User: The target is a bacterial GCN5-related N-acetyltransferase.

Target sequence: MYIRIAIDDDLNALATLFDEYRMCLGRESNLKDCKAFIQARLFENDSVIFLAFKSDVPVGFIQLFPSYSTILLKPLWYFDDLFVLEDYRGSGIATALVAKAKELADEAQVVAVRRDNIEGEGFLLI

Starting nanobody, numbered sequentially along the chain: QVQLQESGGGLVQAGGSLRLSCAASGSTIRGLNVGWYRQAPGKQREFVAISLPRMSIYAGSVKGRFTISRDNAKNTVYLQMNSLEPEDTAVYYCNVEKEPAAYWGQGTQVTVSA

Here is the predicted structure of the unmutated complex.
């Protein structure tokens, strides 16, 4: 298993994974809009995506979003979207993705948070 | 296969500057993630900076003093190190992430005297 930050050449793999993720959450397949969305994220540098590979096959991702905390007066990263293909679940891939993303945050001295599920507020803990 | 060659290390007084180079061969680094790490004697290797294609992330200890940059035409990544401190003394390594592995250079020594 190999984990790295996604690059432009990963666009098609990420689009497929994002489409599968969204369908697991009850959305209809929309590969075209997933591709456009990811293209924009990679171009604007407004998220960091870790991509996990098994035998050179992309099998999962975690996306984090750089932001800021007014209470802490510091930058922070939200660890938001986490997904592993169903056939690859239960082998520690999700745990490894979280660990890799948190390692980078710790090294960068950025506060790392997971989005909490706040009833009625629109935040979801994934 | 990617081969990496670091250069530009040396001895410098505190407050000084150095620019490290990481020349790549065997593959273009365009569109790949290229990082800098360092290891002082008796310590674990630590993260310094990583250049993503359109952004950079820095270790908290070097942010504002170090700048990572690229020259894709020369297939080379640079680390500009300003306001150097004795604590920056280490062997500096670059790496390129290209599955199934990360590729590392041999390192270049940076020594910052008080």
């Amino acid at each position: 298993m190999y984990i790295r930050i996604a690059i432009d050449d990963d666009l098609n793999a990420l689009a497929t994974l994002f489409d599968e993720y969204r369908m697991c959450l009850g959305r209809e397949s929309n590969l075209k809009d997933c591709k456009a969305f990811i293209q924009a994220r990679l171009f604007e540098n407004d998220s960091v995506i870790f991509l996990a590979f098994k035998s050179d096959v992309p099998v999962g991702f975690i996306q984090l979003f750089p932001s800021y905390s007014t209470i802490l007066l510091k930058p922070l990263w939200y660890f938001d979207d986490l997904f592993v293909l169903e056939d690859y679940r239960g082998s520690g891939i999700a745990t490894a993705l979280v660990a890799k993303a948190k390692e980078l945050a710790d090294e960068a001295q950025v506060v790392a948070v997971r989005r909490d599920n706040i009833e009625g507020e629109g935040f979801l803990l994934i | 296969q990617v081969q990496l060659q670091e250069s530009g290390g040396g001895l410098v007084q505190a407050g000084g500057s150095l620019r490290l180079s990481c020349a790549a061969s065997g593959s273009t680094i365009r569109g790949l993630n290229v990082g800098w790490y360092r290891q002082a004697p008796g310590k674990q290797r630590e993260f310094v900076a990583i250049s993503l294609p359109r952004m950079s992330i820095y270790a908290g200890s070097v942010k504002g003093r170090f700048t990572i940059s690229r020259d894709n035409a020369k297939n080379t990544v640079y680390l500009q190190m300003n306001s150097l401190e004795p604590e920056d003394t280490a062997v500096y390594y670059c790496n390129v992430e290209k599955e199934p592995a990360a590729y590392w250079g041999q390192g270049t020594q940076v020594t910052v005297s008080a």

Advisor: Every structure and change in binding here is a prediction, not a measurement.

User: In the first trial, does R54→K in the nanobody's CDR2 improve binding to the target?

Advisor: No, it makes predicted binding worse. R54 forms a salt bridge with target D8, lies against F43, and hydrogen bonds with L42 and N45. Lysine keeps the charge, but the variant has no reliably modelled placement. Arginine's broad, flat tip may matter more than charge alone. The starting design remains the running best.

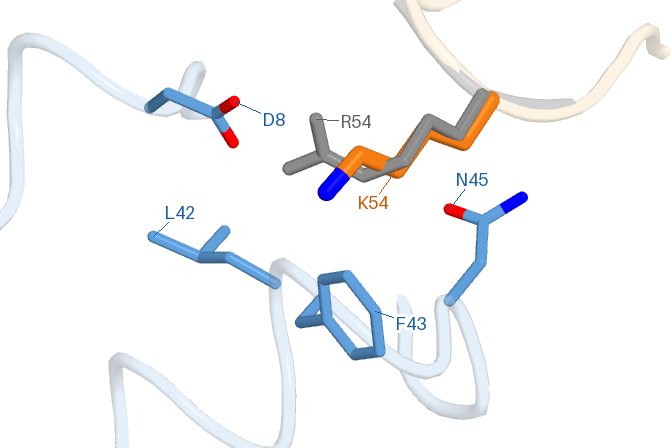
R54→K near target D8, L42, F43 and N45, with the old side chain gray, the new one orange and target residues blue. In every panel, a dashed line is a polar contact in that particular model; only those that persist from model to model count as bonds in the text.

User: Is binding preserved with P100→R, in CDR3?

Advisor: Preserved and improved, the prediction says. Proline only grazes target Y2 and D56. Arginine rests against Y2, F53 and D56 and forms a salt bridge with D56, so its reach and charge probably suit this aromatic patch with an acidic neighbor. Nanobody E97 also gains a hydrogen bond to target Y2. Nanobody E99 loses its contact with Y2 and trades its salt bridge with target R4 for a backbone hydrogen bond. This variant becomes the running best.

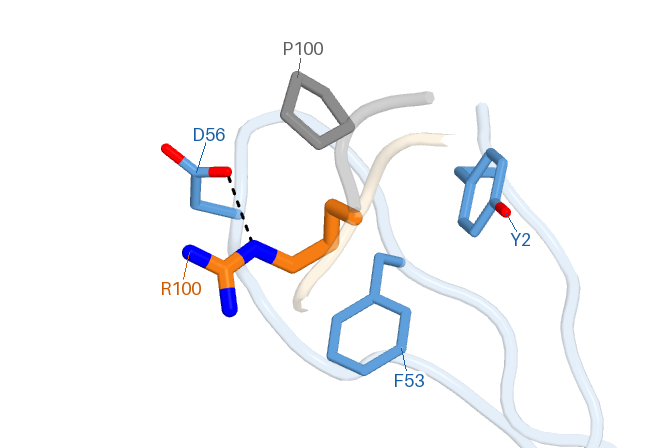
P100→R with target Y2, F53 and D56.

User: Good or bad for binding: I57→M, in CDR2?

Advisor: Bad, with a large predicted loss. Both side chains sit against target W77 and L104, so the contacts alone don't explain it. Branched, fairly rigid isoleucine may fit this hydrophobic patch more snugly than flexible methionine.

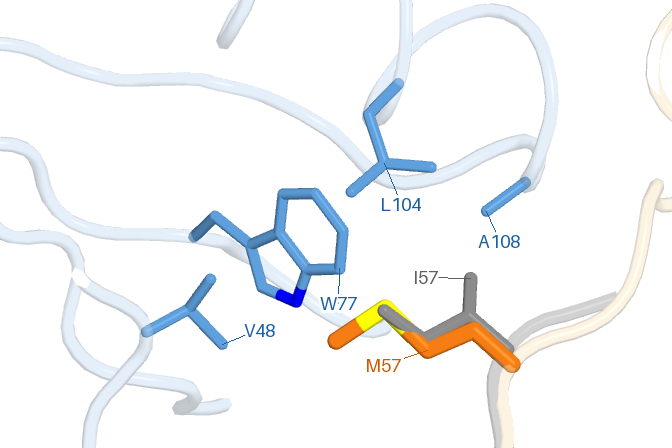
I57→M with target V48, W77, L104 and A108.

User: Is E97→M, in CDR3, bad news for binding?

Advisor: Yes, predicted binding is far worse. E97 hydrogen bonds to target Y2 and lies against R4, whereas the methionine variant cannot be positioned with confidence. Methionine is similar in length but lacks the carboxylate, which likely suits both the hydrogen bond and the nearby positive charge.

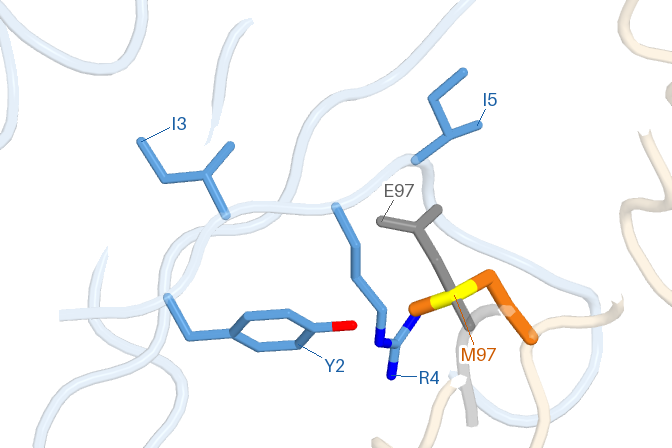
E97→M beside target Y2, I3, R4 and I5.

User: Would R100→K be a gain or a loss?

Advisor: Neither, as predicted binding is about the same. Lysine stays against target F53 and D56 but loses arginine's Y2 contact and the salt bridge with D56. That suggests neither is essential while a long, basic side chain covers the patch. The running best keeps R100.

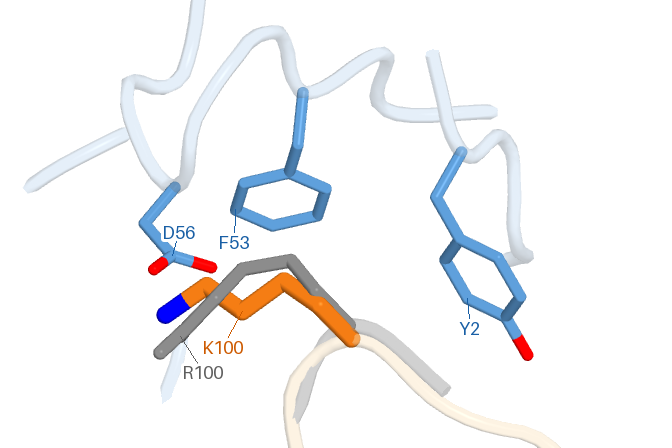
R100→K with target Y2, F53 and D56.

User: Does N33→S, in CDR1, improve binding?

Advisor: No, it is predicted to weaken it. N33 hydrogen bonds to the backbone of target I5, while serine merely brushes I7. Serine can form hydrogen bonds too, but is probably too short to make this one.

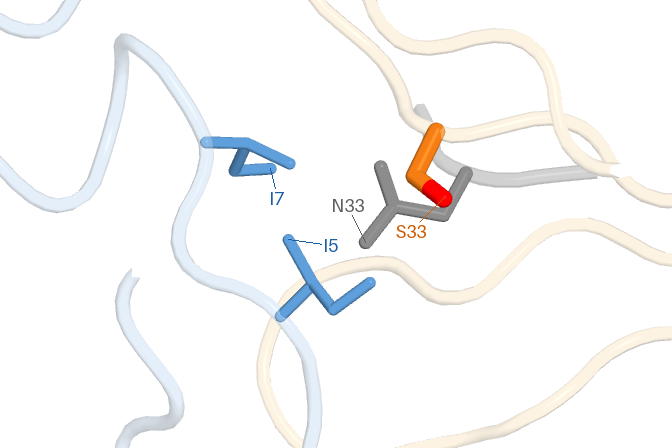
N33→S near target I5 and I7.

User: Is binding preserved in the N33→Q variant?

Advisor: No, modelled binding is reduced. Glutamine carries the same amide one carbon farther out, yet it misses the bond to the target's I5 backbone and only skims I5 and I7. Nanobody E97 also loses contact with target R4. The amide apparently has to sit at asparagine's distance.

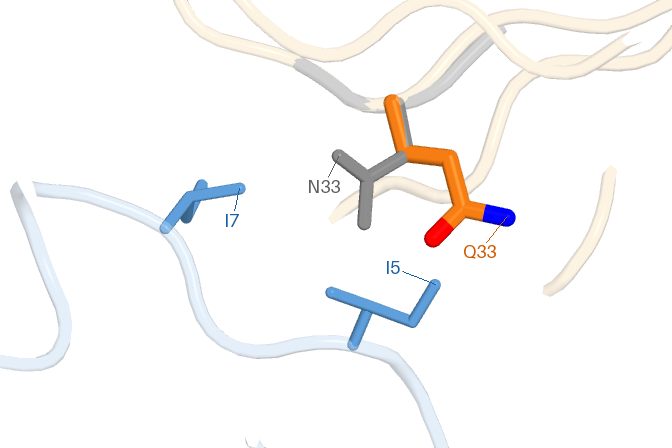
N33→Q near target I5 and I7.

User: Good or bad for binding: P53→H, in CDR2?

Advisor: Neither good nor bad in the prediction. Proline rests on target I7, and histidine exchanges that for faint contact with D8 and N45. It forms no hydrogen bond to the target, and the exchange seems roughly even. The running best keeps P53.

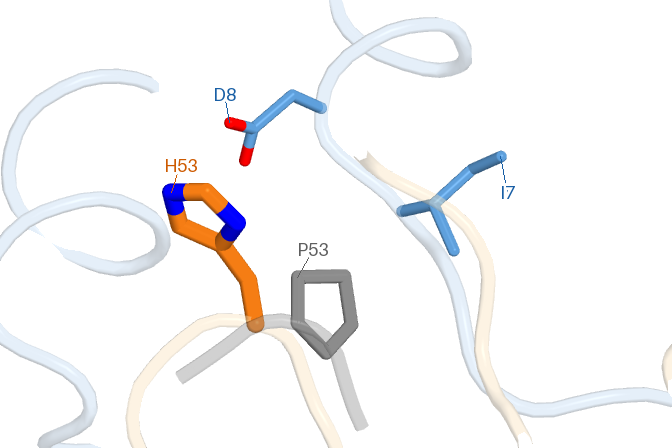
P53→H near target I7 and D8.

User: Is A101→I, in CDR3, bad news?

Advisor: Yes, the predicted loss is large. A101 hydrogen bonds to target Y2 through its own backbone, and with isoleucine the complex has no dependable model. A bulky, branched side chain may keep the loop from approaching closely enough for that bond.

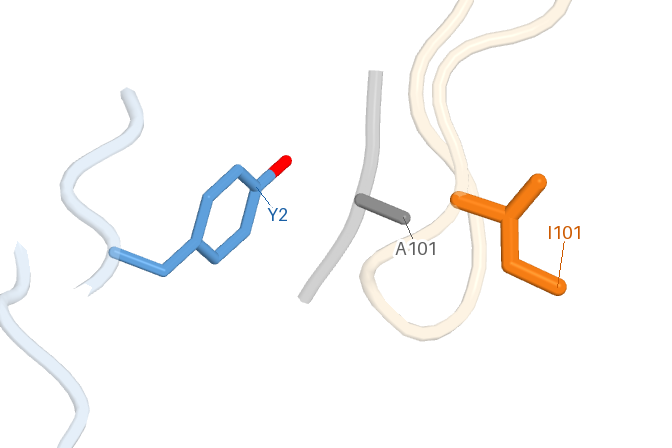
A101→I beside target Y2.

User: Would N33→Y be a gain or a loss?

Advisor: A large predicted loss. Asparagine bonds to the target's I5 backbone, while the tyrosine variant settles into no convincing arrangement. The ring probably crowds the site. Together with serine and glutamine, this points to a position that needs both a particular size and a well-placed polar group.

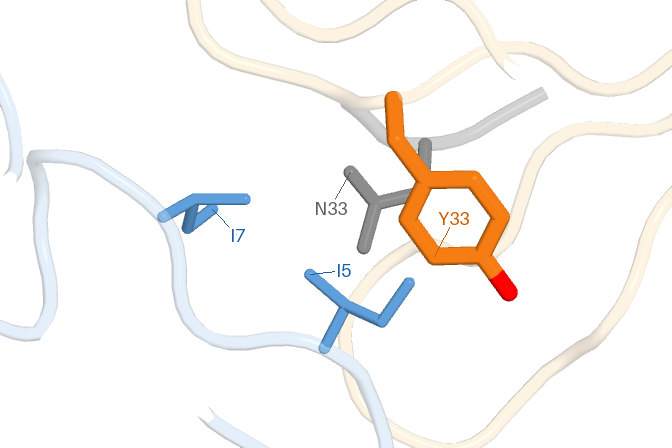
N33→Y near target I5 and I7.

User: Does R54→I improve binding?

Advisor: No, it makes predicted binding far worse. Arginine pairs with target D8, hydrogen bonds with L42 and N45, and lies along F43 and N45. How the isoleucine variant would sit is uncertain. Short and nonpolar, it can offer neither arginine's reach nor its side-chain hydrogen bonds, which plausibly explains the drop.

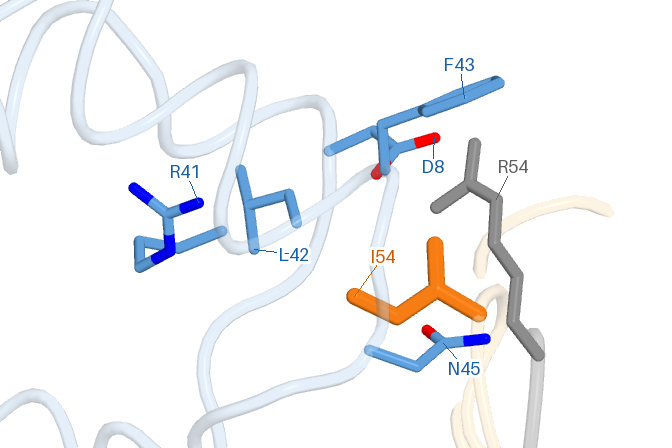
R54→I with target D8, R41, L42, F43 and N45.

User: Is binding preserved with Y58→L, in CDR2?

Advisor: Preserved and greatly improved, by the prediction. Tyrosine has only glancing contact with target E107 and A108, and leucine only with A108, so these contacts don't explain the gain.

The larger changes are elsewhere. Nanobody N33 moves its hydrogen bond from the backbone of target I5 to that of A6, and nanobody L52 shifts from target I5 to N45. Nanobody R54 loses its salt bridge with target D8, so that pairing appears dispensable. Removing the ring may let the nanobody settle at a slightly different angle. This becomes the running best, carrying R100 and L58.

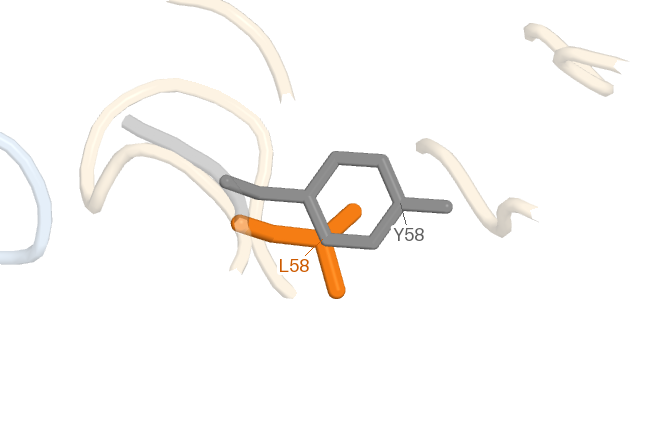
Y58→L, with no target residue close enough to be drawn.

User: Good or bad for binding: P53→Q?

Advisor: Good, with better predicted binding. In the running best, proline just brushes target N45. Glutamine hydrogen bonds to N45 through its own backbone, and neighboring nanobody R54 gains contact with target E44. Replacing proline frees the backbone, but histidine did that too without a gain, before L58 was in place. The benefit may therefore depend on glutamine itself or on the shifted interface. Q53 joins the running best.

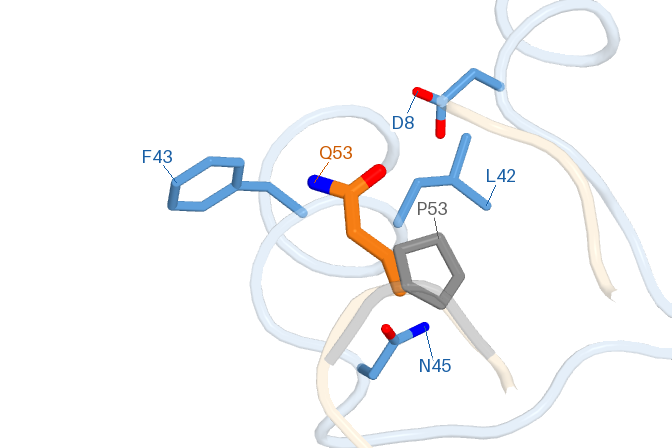
P53→Q with target D8, L42, F43 and N45.

User: Is L52→I, also in CDR2, bad news?

Advisor: Yes, binding is expected to weaken. Leucine now touches target I5, N45 and V48 only lightly. Isoleucine gains a backbone hydrogen bond to N45, and nanobody Q53 gains a bond to target D8. However, Q53 loses its own bond to N45, and nanobody R54 loses contact with target E44. Branching next to the backbone may reshape the loop at a cost the new bonds don't repay.

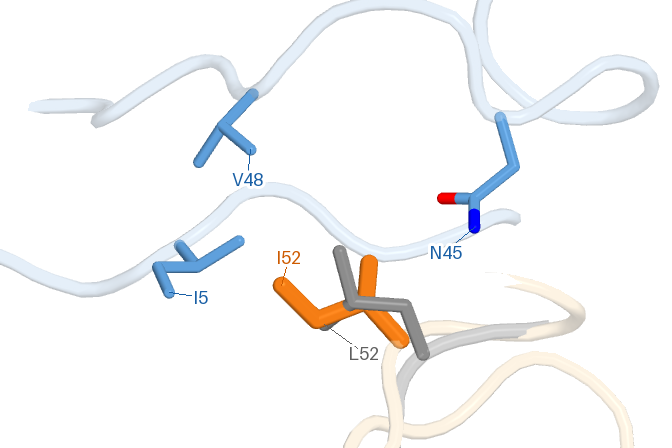
L52→I with target I5, N45 and V48.

User: Would I50→V, in the same loop, be a gain or a loss?

Advisor: Neither, with predicted binding roughly unchanged. Isoleucine only grazes target I5, and the shorter valine makes no consistent contact with the target. Such a marginal touch seems to contribute little. The running best keeps I50.

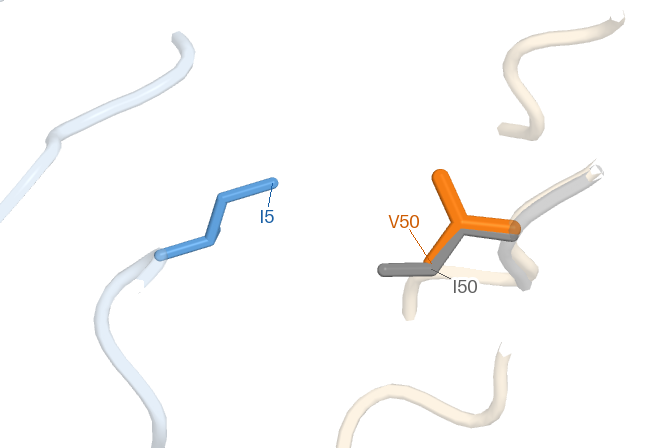
I50→V near target I5.

User: Does R54→Y improve binding?

Advisor: No, predicted binding is worse. Arginine now runs along target F43, E44 and N45 and hydrogen bonds to the F43 backbone. Tyrosine keeps the F43 contact and the bond from its own backbone to N45, but loses the rest. As with lysine and isoleucine, what seems to be missing is arginine's combination of length and a flat tip rich in hydrogen bond donors.

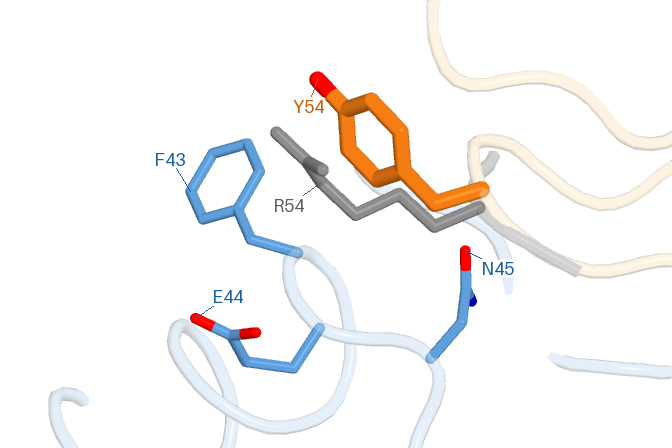
R54→Y with target F43, E44 and N45.

User: Is binding preserved with R100→K, now that L58 and Q53 are in place?

Advisor: Yes, it is essentially preserved in the model. This time lysine reproduces arginine's contacts with target Y2, F53 and D56, including the salt bridge. Either long, basic residue appears to serve, and the running best keeps R100.

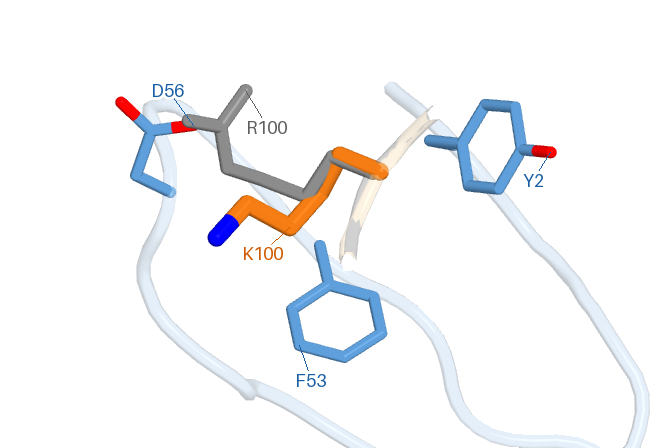
R100→K again, with target Y2, F53 and D56.

User: Good or bad for binding: L32→I, in CDR1?

Advisor: Bad, as predicted binding falls. Both residues lie against target I7, so the contacts leave the loss unexplained. Moving the branch closer to the backbone might alter the fit or the shape of the loop.

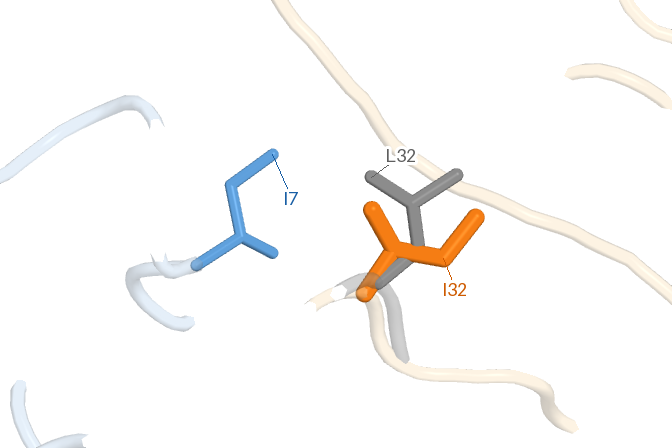
L32→I beside target I7.

User: Is G31→S, next to it, bad news?

Advisor: Yes, predicted binding is far worse. G31 makes a backbone-to-backbone hydrogen bond with target D8. Serine loses it and only skims I7 and D8, while nanobody L32 loses its hold on target I7. Glycine probably permits a backbone shape or close approach that even a small side chain prevents.

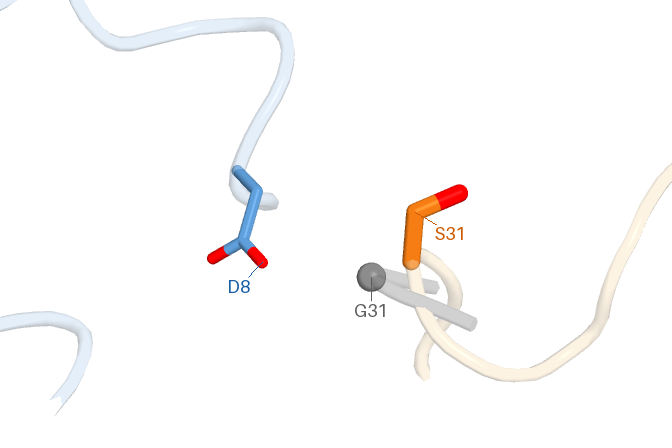
G31→S beside target D8.

User: Which design is best overall?

Advisor: The one carrying P100→R, Y58→L and P53→Q. It is predicted to bind far better than the starting design, and its interface is modelled with confidence.

Final sequence: QVQLQESGGGLVQAGGSLRLSCAASGSTIRGLNVGWYRQAPGKQREFVAISLQRMSILAGSVKGRFTISRDNAKNTVYLQMNSLEPEDTAVYYCNVEKERAAYWGQGTQVTVSA

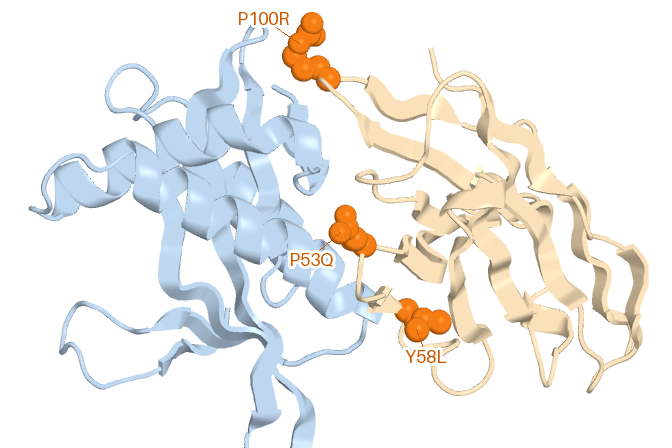
The whole final complex, with the target pale blue, the nanobody pale orange and side chains that differ from the start shown as orange spheres.

User: What does this target want from a binder?

Advisor: The predictions favor close backbone contact with the target's N-terminal stretch. In CDR1, that means G31 bonding to target D8, L32 against target I7, and N33 reaching the target's backbone at A6. In CDR3, they favor acidic E97 beside target Y2 and R4, a small residue at 101, and arginine or lysine at 100 over target Y2, F53 and D56.

In CDR2, they favor L52, Q53 and especially R54 near target F43 to N45, and I57 against target W77 and L104. Leucine is preferred to tyrosine at nanobody position 58, though it hardly touches the target. Framework residues F47, G60 and K63 meet the target's helix from L104 to A108, but no trial tests them.

The predictions argue against adding bulk at nanobody positions 31 and 101, resizing N33, removing the carboxylate of E97, or replacing R54. Even mild-looking substitutions, such as isoleucine for L32 or L52 and methionine for I57, weaken predicted binding, so the shape of a hydrophobic side chain appears to matter as well as its chemistry.